Engineer: The target is a peroxiredoxin from Methylacidiphilum, with this sequence: MIKILTFILTVSRQSSRYQQFLEKLFFYHNQGYQIYIFCLDEGVKEIESLATLAEGVHVLGCAYANQARSLPVIEKATYGGLGLLADLIFGSDLIMAF

The starting minibinder is: MDVKKELKEALKELGLEIDDDEIKTEEQLQAAIFAVASEVQRENRDELNSEEKYQEFFRVILEAVDEIHELGPKEVLKKLRQ

The predicted pose of the binder on its target:
């Protein structure tokens, strides 16, 4: 049975929490989880680098936060609001926020 | 009838139900919080009908997560009971 893990990422790589996020991301990806990363606030700054990271890692972002920071729309990422996040979280086997 | 208030009350009940020894890690407390949030969302799906309502809902959750990162899970568990 394939397990689904959703990360909620609120910080950029300038935060010490980002390294902790990466450690958990790689750990669970190596265990075969399907990974979703929903980027909020400063986390939207990381969408581009995360969107091409690996197979089985799916990146989403808050459209408002992305536009407010004048960041490009990344074709491989999915953008939406917190209703989308809610659907994702409540369909997941595990959720972690950073 | 405010879903935000219902979520805060549900989180307080969670804090009162969990002994200090049952939660040792940030991951464990977050899992418990998201389980409660899922139940509250399911029970109030009709009232969570706008982006603004979801922002209010998730603000409660994400503020708790920030406190877990700053203070640790044991301190936040104590605060939930208040």

None of these binders has been made or tested, so all structures and binding effects are predictions.

How does the Phe58→Trp variant bind compared with the starting design? Phe58, in the binder's third helix, rests against the target's Leu82, Leu85, Ala86 and Ile89.

Analyst: It is predicted to bind far more weakly, and the complex cannot be placed with confidence. The larger indole may fit poorly against that hydrophobic helix face. The parent sequence stays.

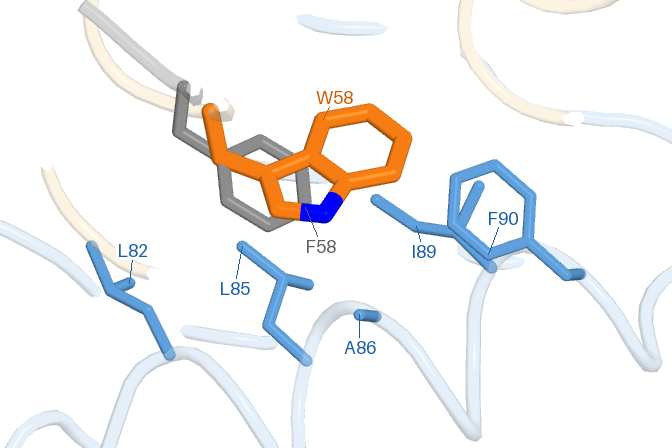
Phe58→Trp overlaid on the earlier pose beside target Leu82, Leu85, Ala86 and Ile89, with the old side chain gray, the new one orange and target residues blue. In every panel, a dashed line is a polar contact in that particular model; the text goes by what most predictions agree on, which may be fewer bonds.

Engineer: What's Glu67→Leu likely to do to binding? Glu67 is in the third helix and has no lasting contact with the target.

Analyst: Likely nothing. Leucine makes no lasting contact either, so its hydrophobic surface presumably has no partner. The mutation is dropped.

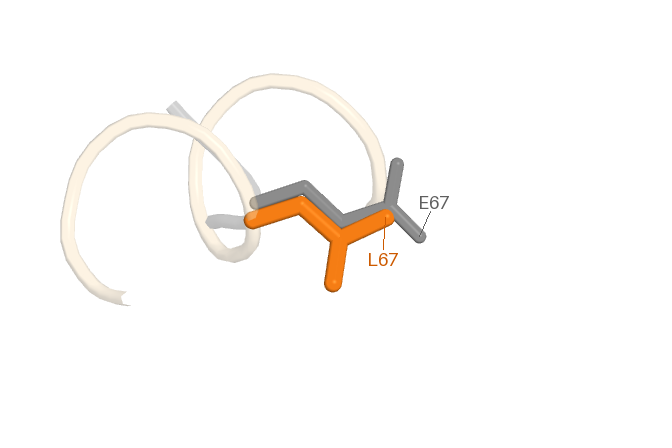
Glu67→Leu, with no target residue near enough to show.

Engineer: Is Gln41→Leu favourable or unfavourable? Gln41, in the second helix, lies against the target's Phe90.

Analyst: Favourable, by the prediction. Leu41 touches both Ala86 and Phe90 of the target. The binder's Arg42 also reaches Phe90, though its Phe34 loses touch with Ile89. Leucine probably suits this nonpolar patch better than an amide, which is costly to strip of water. This variant becomes the parent sequence.

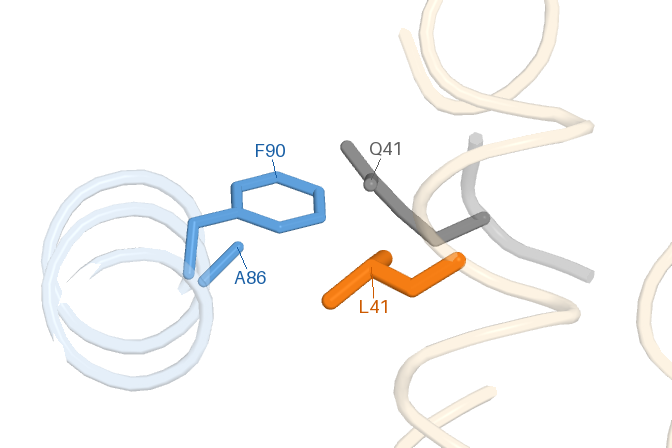
Gln41→Leu beside target Ala86 and Phe90.

Engineer: Is binding better after Phe34→Ile, or not? This second-helix residue meets Ile8, Ile95 and Ala97 on the target's strands.

Analyst: Not better; predicted binding is about the same. Ile34 keeps only Ile95, while the binder's Gln30 now leans against Ala97, which may offset the loss. Phe34 stays.

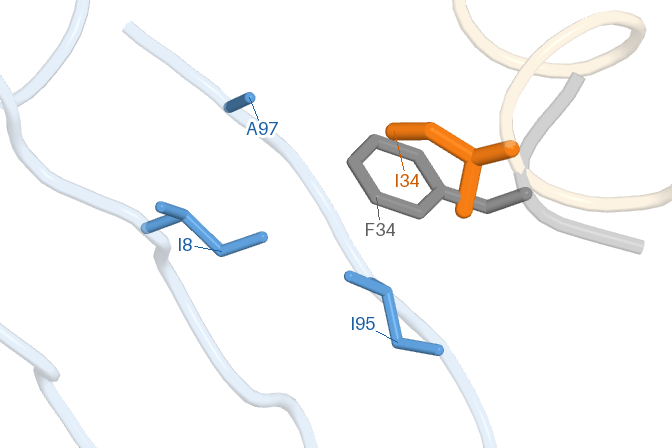
Phe34→Ile with target Ile8, Ile95 and Ala97.

Engineer: Would you expect Tyr54→Leu to destabilise the complex? Tyr54, in the third helix, covers the target's Leu82, Gly83 and Ala86.

Analyst: No, the complex is likely stabilised. Leu54 touches only Leu82, and the binder's Glu27 gains contact with the target's Tyr28. The contacts don't readily explain the gain, though a smaller side chain might let the helices settle together more comfortably. Leu54 joins Leu41 in the parent sequence.

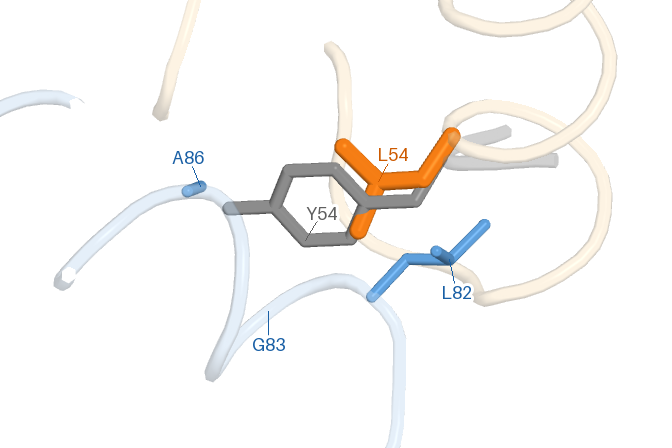
Tyr54→Leu with target Leu82, Gly83 and Ala86.

Engineer: Does Ser38→Lys improve recognition of the target? Ser38, in the second helix, only grazes the target's Ile89 and Phe90.

Analyst: No, predicted recognition is essentially unaffected. Lysine lies along both residues and hydrogen bonds to the backbone of the target's Ser92, but the binder's Leu41 loses a contact with Ile89. Those changes may cancel, and Ser38 stays.

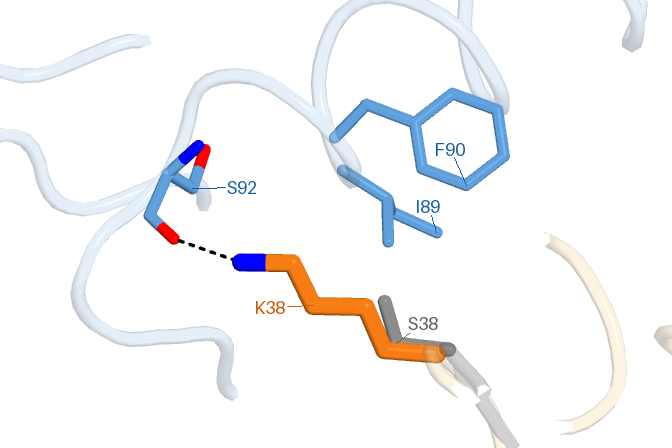
Ser38→Lys with target Ile89, Phe90 and Ser92.

Engineer: How does the Ser50→Thr variant compare with the parent sequence? Ser50 sits in a binder loop, with no persistent target contact.

Analyst: It is expected to bind much as the parent does. Threonine doesn't engage the target either, so the extra methyl group seems to add nothing. It isn't kept.

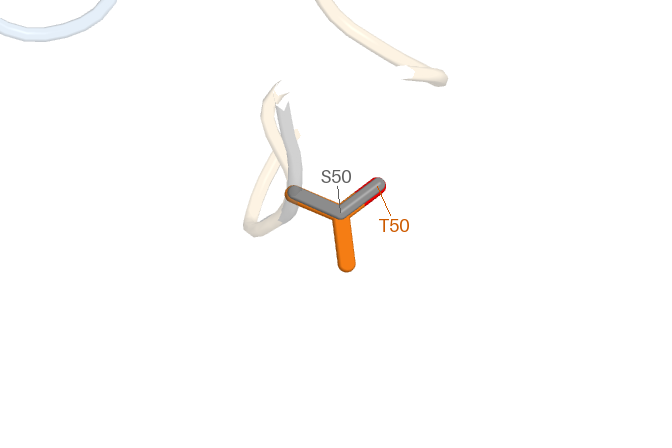
Ser50→Thr, with no target residue within drawing range.

Engineer: What's Val65→Ile likely to do? Val65, in the third helix, touches the target's Ala97.

Analyst: Likely nothing to binding. Isoleucine meets the same alanine and finds no new partner, so either branched side chain appears adequate. Val65 stays.

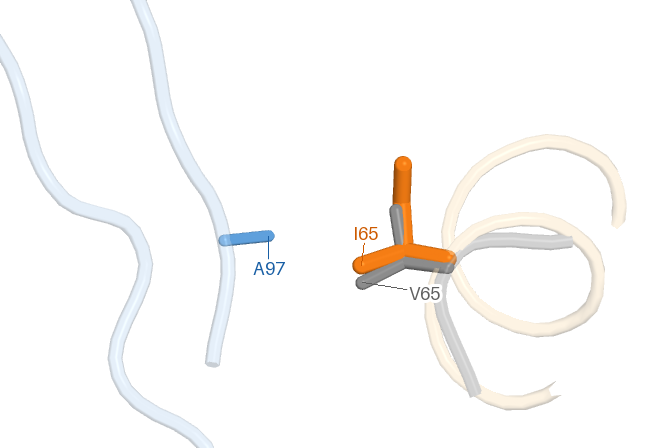
Val65→Ile beside target Ala97.

Engineer: Is Arg42→Tyr favourable or unfavourable? Arg42, in the second helix, rests against the target's Phe90.

Analyst: Neither; it looks neutral in the prediction. Tyrosine also rests against Phe90, and its ring probably covers that residue about as well as the long arginine side chain. The parent keeps Arg42.

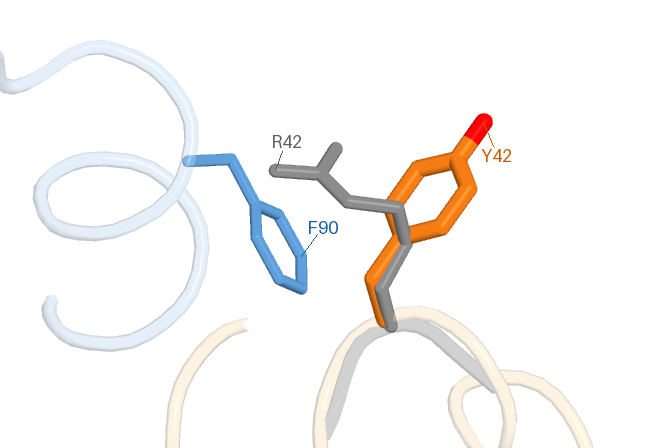
Arg42→Tyr beside target Phe90.

Engineer: Is binding better after Gln30→Arg? Gln30, in the second helix, hydrogen bonds to the backbone of the target's Ala97.

Analyst: No, it is predicted to be much worse, and the binder adopts a different pose. There Arg30 touches the target's Thr10, hydrogen bonds to its side chain and backbone, and forms a salt bridge with the target's Asp41. These apparently cannot replace the original arrangement, in which glutamine's amide pairs with a strand backbone. Gln30 stays.

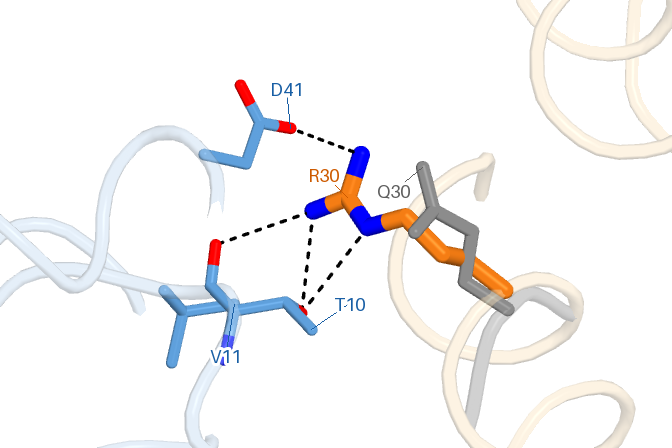
Gln30→Arg near target Thr10, Val11 and Asp41, with the old binder overlaid on the new pose.

Engineer: Would you expect Glu51→Ile to destabilise the complex? Glu51, in the third helix, touches the target's Gly81 and Leu82 and hydrogen bonds to the Leu82 backbone.

Analyst: Yes, it is likely destabilised by a wide margin. Ile51 holds no lasting target contact, and the binder's Leu41 loses Ile89. Glutamate probably caps the start of the target helix, where backbone NH groups need an acceptor that isoleucine cannot supply. Glu51 stays.

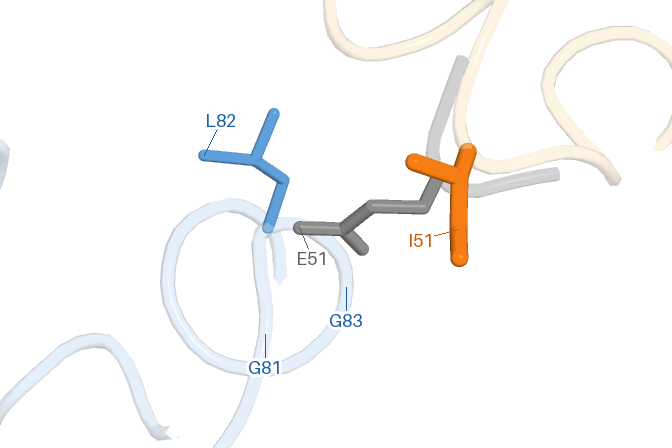
Glu51→Ile with target Gly81, Leu82 and Gly83.

Engineer: Does Phe58→Trp improve recognition now that the parent sequence carries Gln41→Leu/Tyr54→Leu? Here Phe58 contacts the target's Leu82, Leu85 and Ile89.

Analyst: No, predicted recognition worsens, though the drop is smaller than before. Trp58 keeps those partners and the binder's Arg45 reaches the target's Ala86, but Leu41 loses Ile89. The bulkier ring may disturb the packing around it. Phe58 is retained.

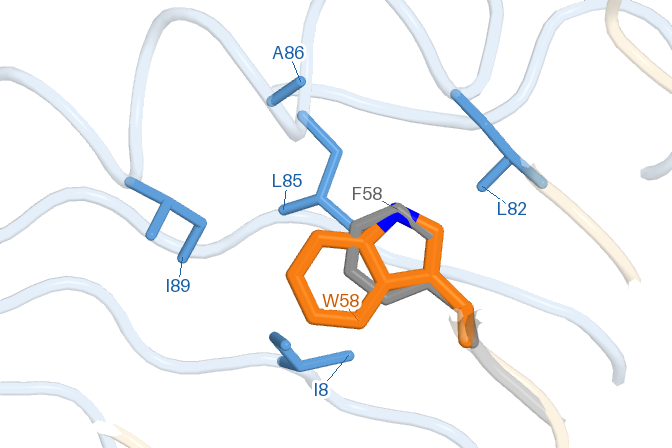
Phe58→Trp with target Ile8, Leu82, Leu85, Ala86 and Ile89.

Engineer: How does the Gln30→Ala variant compare with the parent? This again replaces the glutamine bonded to the target's Ala97 backbone.

Analyst: It is predicted to bind far more weakly. Alanine only brushes Ala97, and the binder's Glu27 loses its hydrogen bond to the target's Tyr28 along with its packing against Tyr28 and Met96. Since both a longer and a shorter side chain fare badly, glutamine's backbone hydrogen bond probably anchors this region. Gln30 stays.

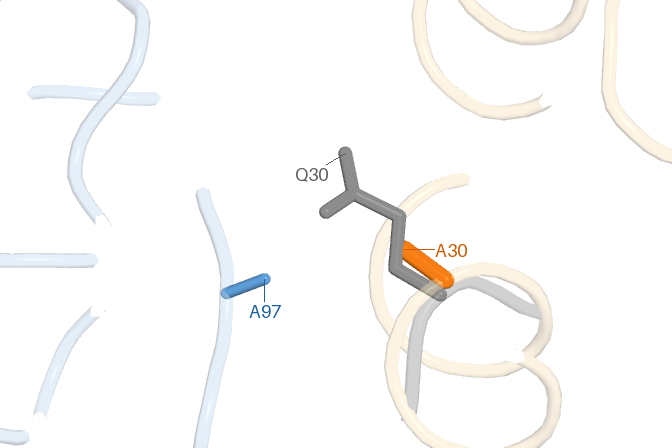
Gln30→Ala near target Ala97, with the old binder overlaid on the new pose.

Engineer: What's Phe58→Tyr likely to do to binding? The parent's ring sits against the target's Leu82, Leu85 and Ile89.

Analyst: Likely very little. Tyrosine preserves that packing and adds hydrogen bonds to the backbone of the target's Leu82 and Ala86, which may only repay the cost of burying its hydroxyl. Taken with the tryptophan variants, this suggests the site prefers a single ring. Phe58 stays.

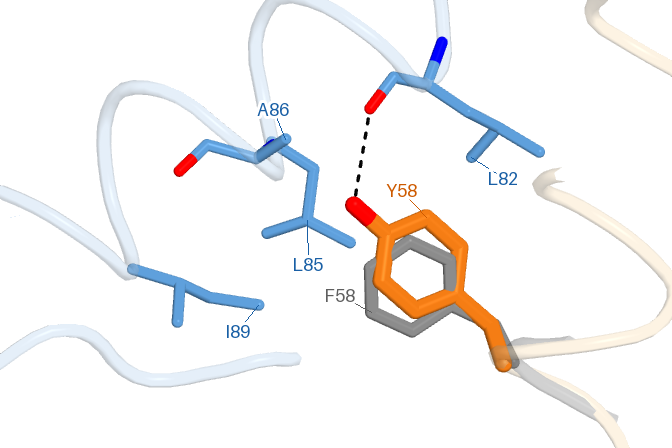
Phe58→Tyr with target Leu82, Leu85, Ala86 and Ile89.

Engineer: Is His69→Phe favourable or unfavourable? His69, in the third helix, touches the target's Arg17 and Phe98.

Analyst: The prediction is favourable. Phe69 keeps both partners and also reaches the target's Gln20. A larger, less polar ring probably sits better against Phe98 and the arginine side chain. The mutation enters the parent sequence.

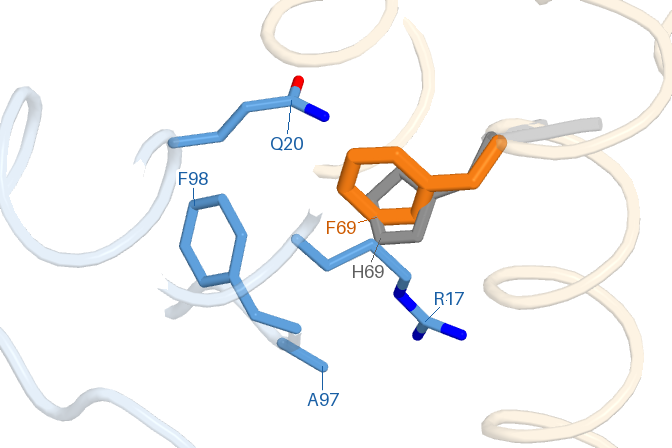
His69→Phe with target Arg17, Gln20, Ala97 and Phe98.

Engineer: Is binding better after Arg45→Pro, or not? Arg45, in the second helix, lies against the target's Phe90.

Analyst: It's predicted to be far worse, with no reliable placement of the binder. Proline lacks the backbone NH a helix needs, so it may distort the stretch that presents the binder's Leu41 and Arg42. This says little about whether arginine itself is needed, but Arg45 stays.

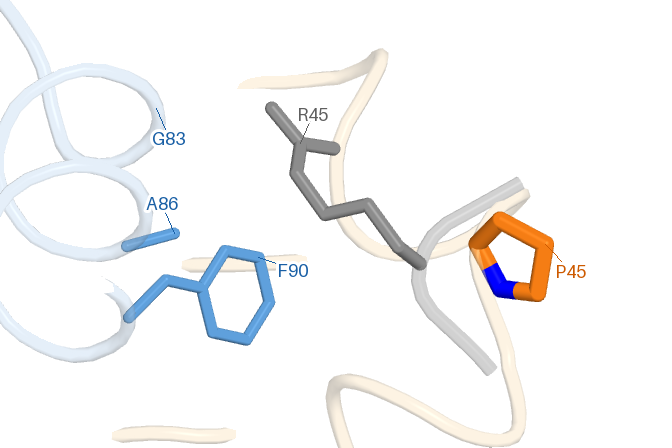
Arg45→Pro overlaid on the earlier pose, near target Gly83, Ala86 and Phe90.

Engineer: Would you expect Glu26→Asp to destabilise the complex? Glu26, in the second helix, makes only glancing contact with the target's Gln20.

Analyst: No, stability likely stays the same. The shorter aspartate has no lasting target contact, but the original one was probably too slight to matter. Glu26 stays.

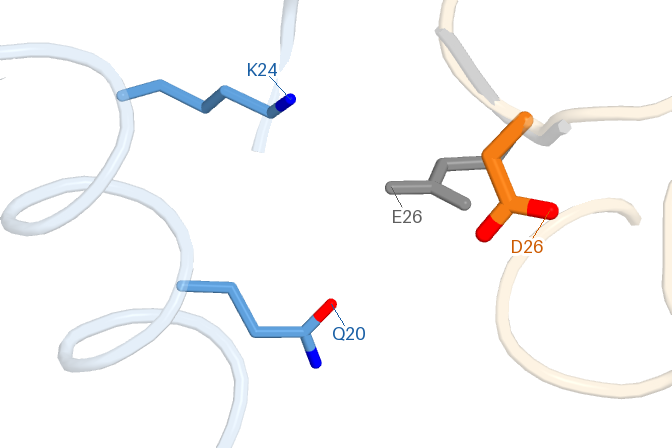
Glu26→Asp with target Gln20 and Lys24.

Engineer: Which design is best overall?

Analyst: The one carrying Gln41→Leu/Tyr54→Leu/His69→Phe. It is predicted to bind far better than the starting design, with a confidently modelled interface. Its sequence is: MDVKKELKEALKELGLEIDDDEIKTEEQLQAAIFAVASEVLRENRDELNSEEKLQEFFRVILEAVDEIFELGPKEVLKKLRQ

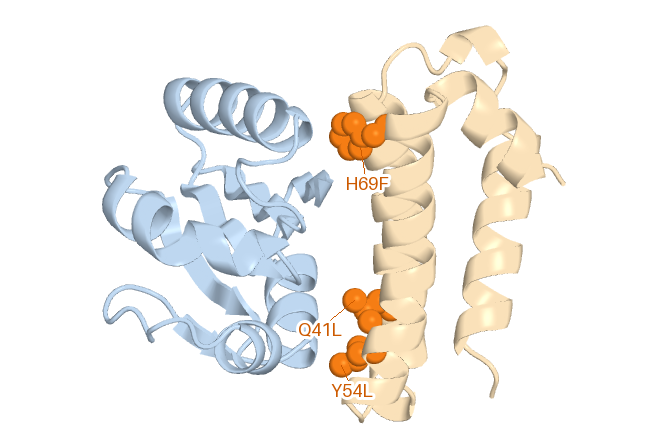
The final complex, with the target pale blue, the binder pale orange and the side chains changed from the start as orange spheres.

Engineer: What does this target want from a binder?

Analyst: The predictions favour nonpolar cover for the target helix running from Leu82 to Phe90. On the binder, that means leucine over glutamine at 41, leucine over tyrosine at 54, and phenylalanine or tyrosine at 58. Arginine or tyrosine at 42 can cover the target's Phe90. Against the target's strands, phenylalanine or isoleucine serves at 34 and valine or isoleucine at 65, while phenylalanine at 69 suits the target's Arg17, Gln20 and Phe98.

They also favour keeping the binder's polar anchors: Gln30 to the target's Ala97 backbone and Glu51 to its Leu82 backbone. The binder's Glu27 and Asp66 form modelled salt bridges with the target's Lys24 and Arg17, respectively, though neither is varied here.

The changes to avoid are removing those backbone anchors, placing tryptophan at 58 and putting proline in the helix at 45. The mutations at peripheral positions 26, 50 and 67 offer no predicted gain, and extra contacts, as with Lys38 or Tyr58, do not by themselves mean tighter predicted binding.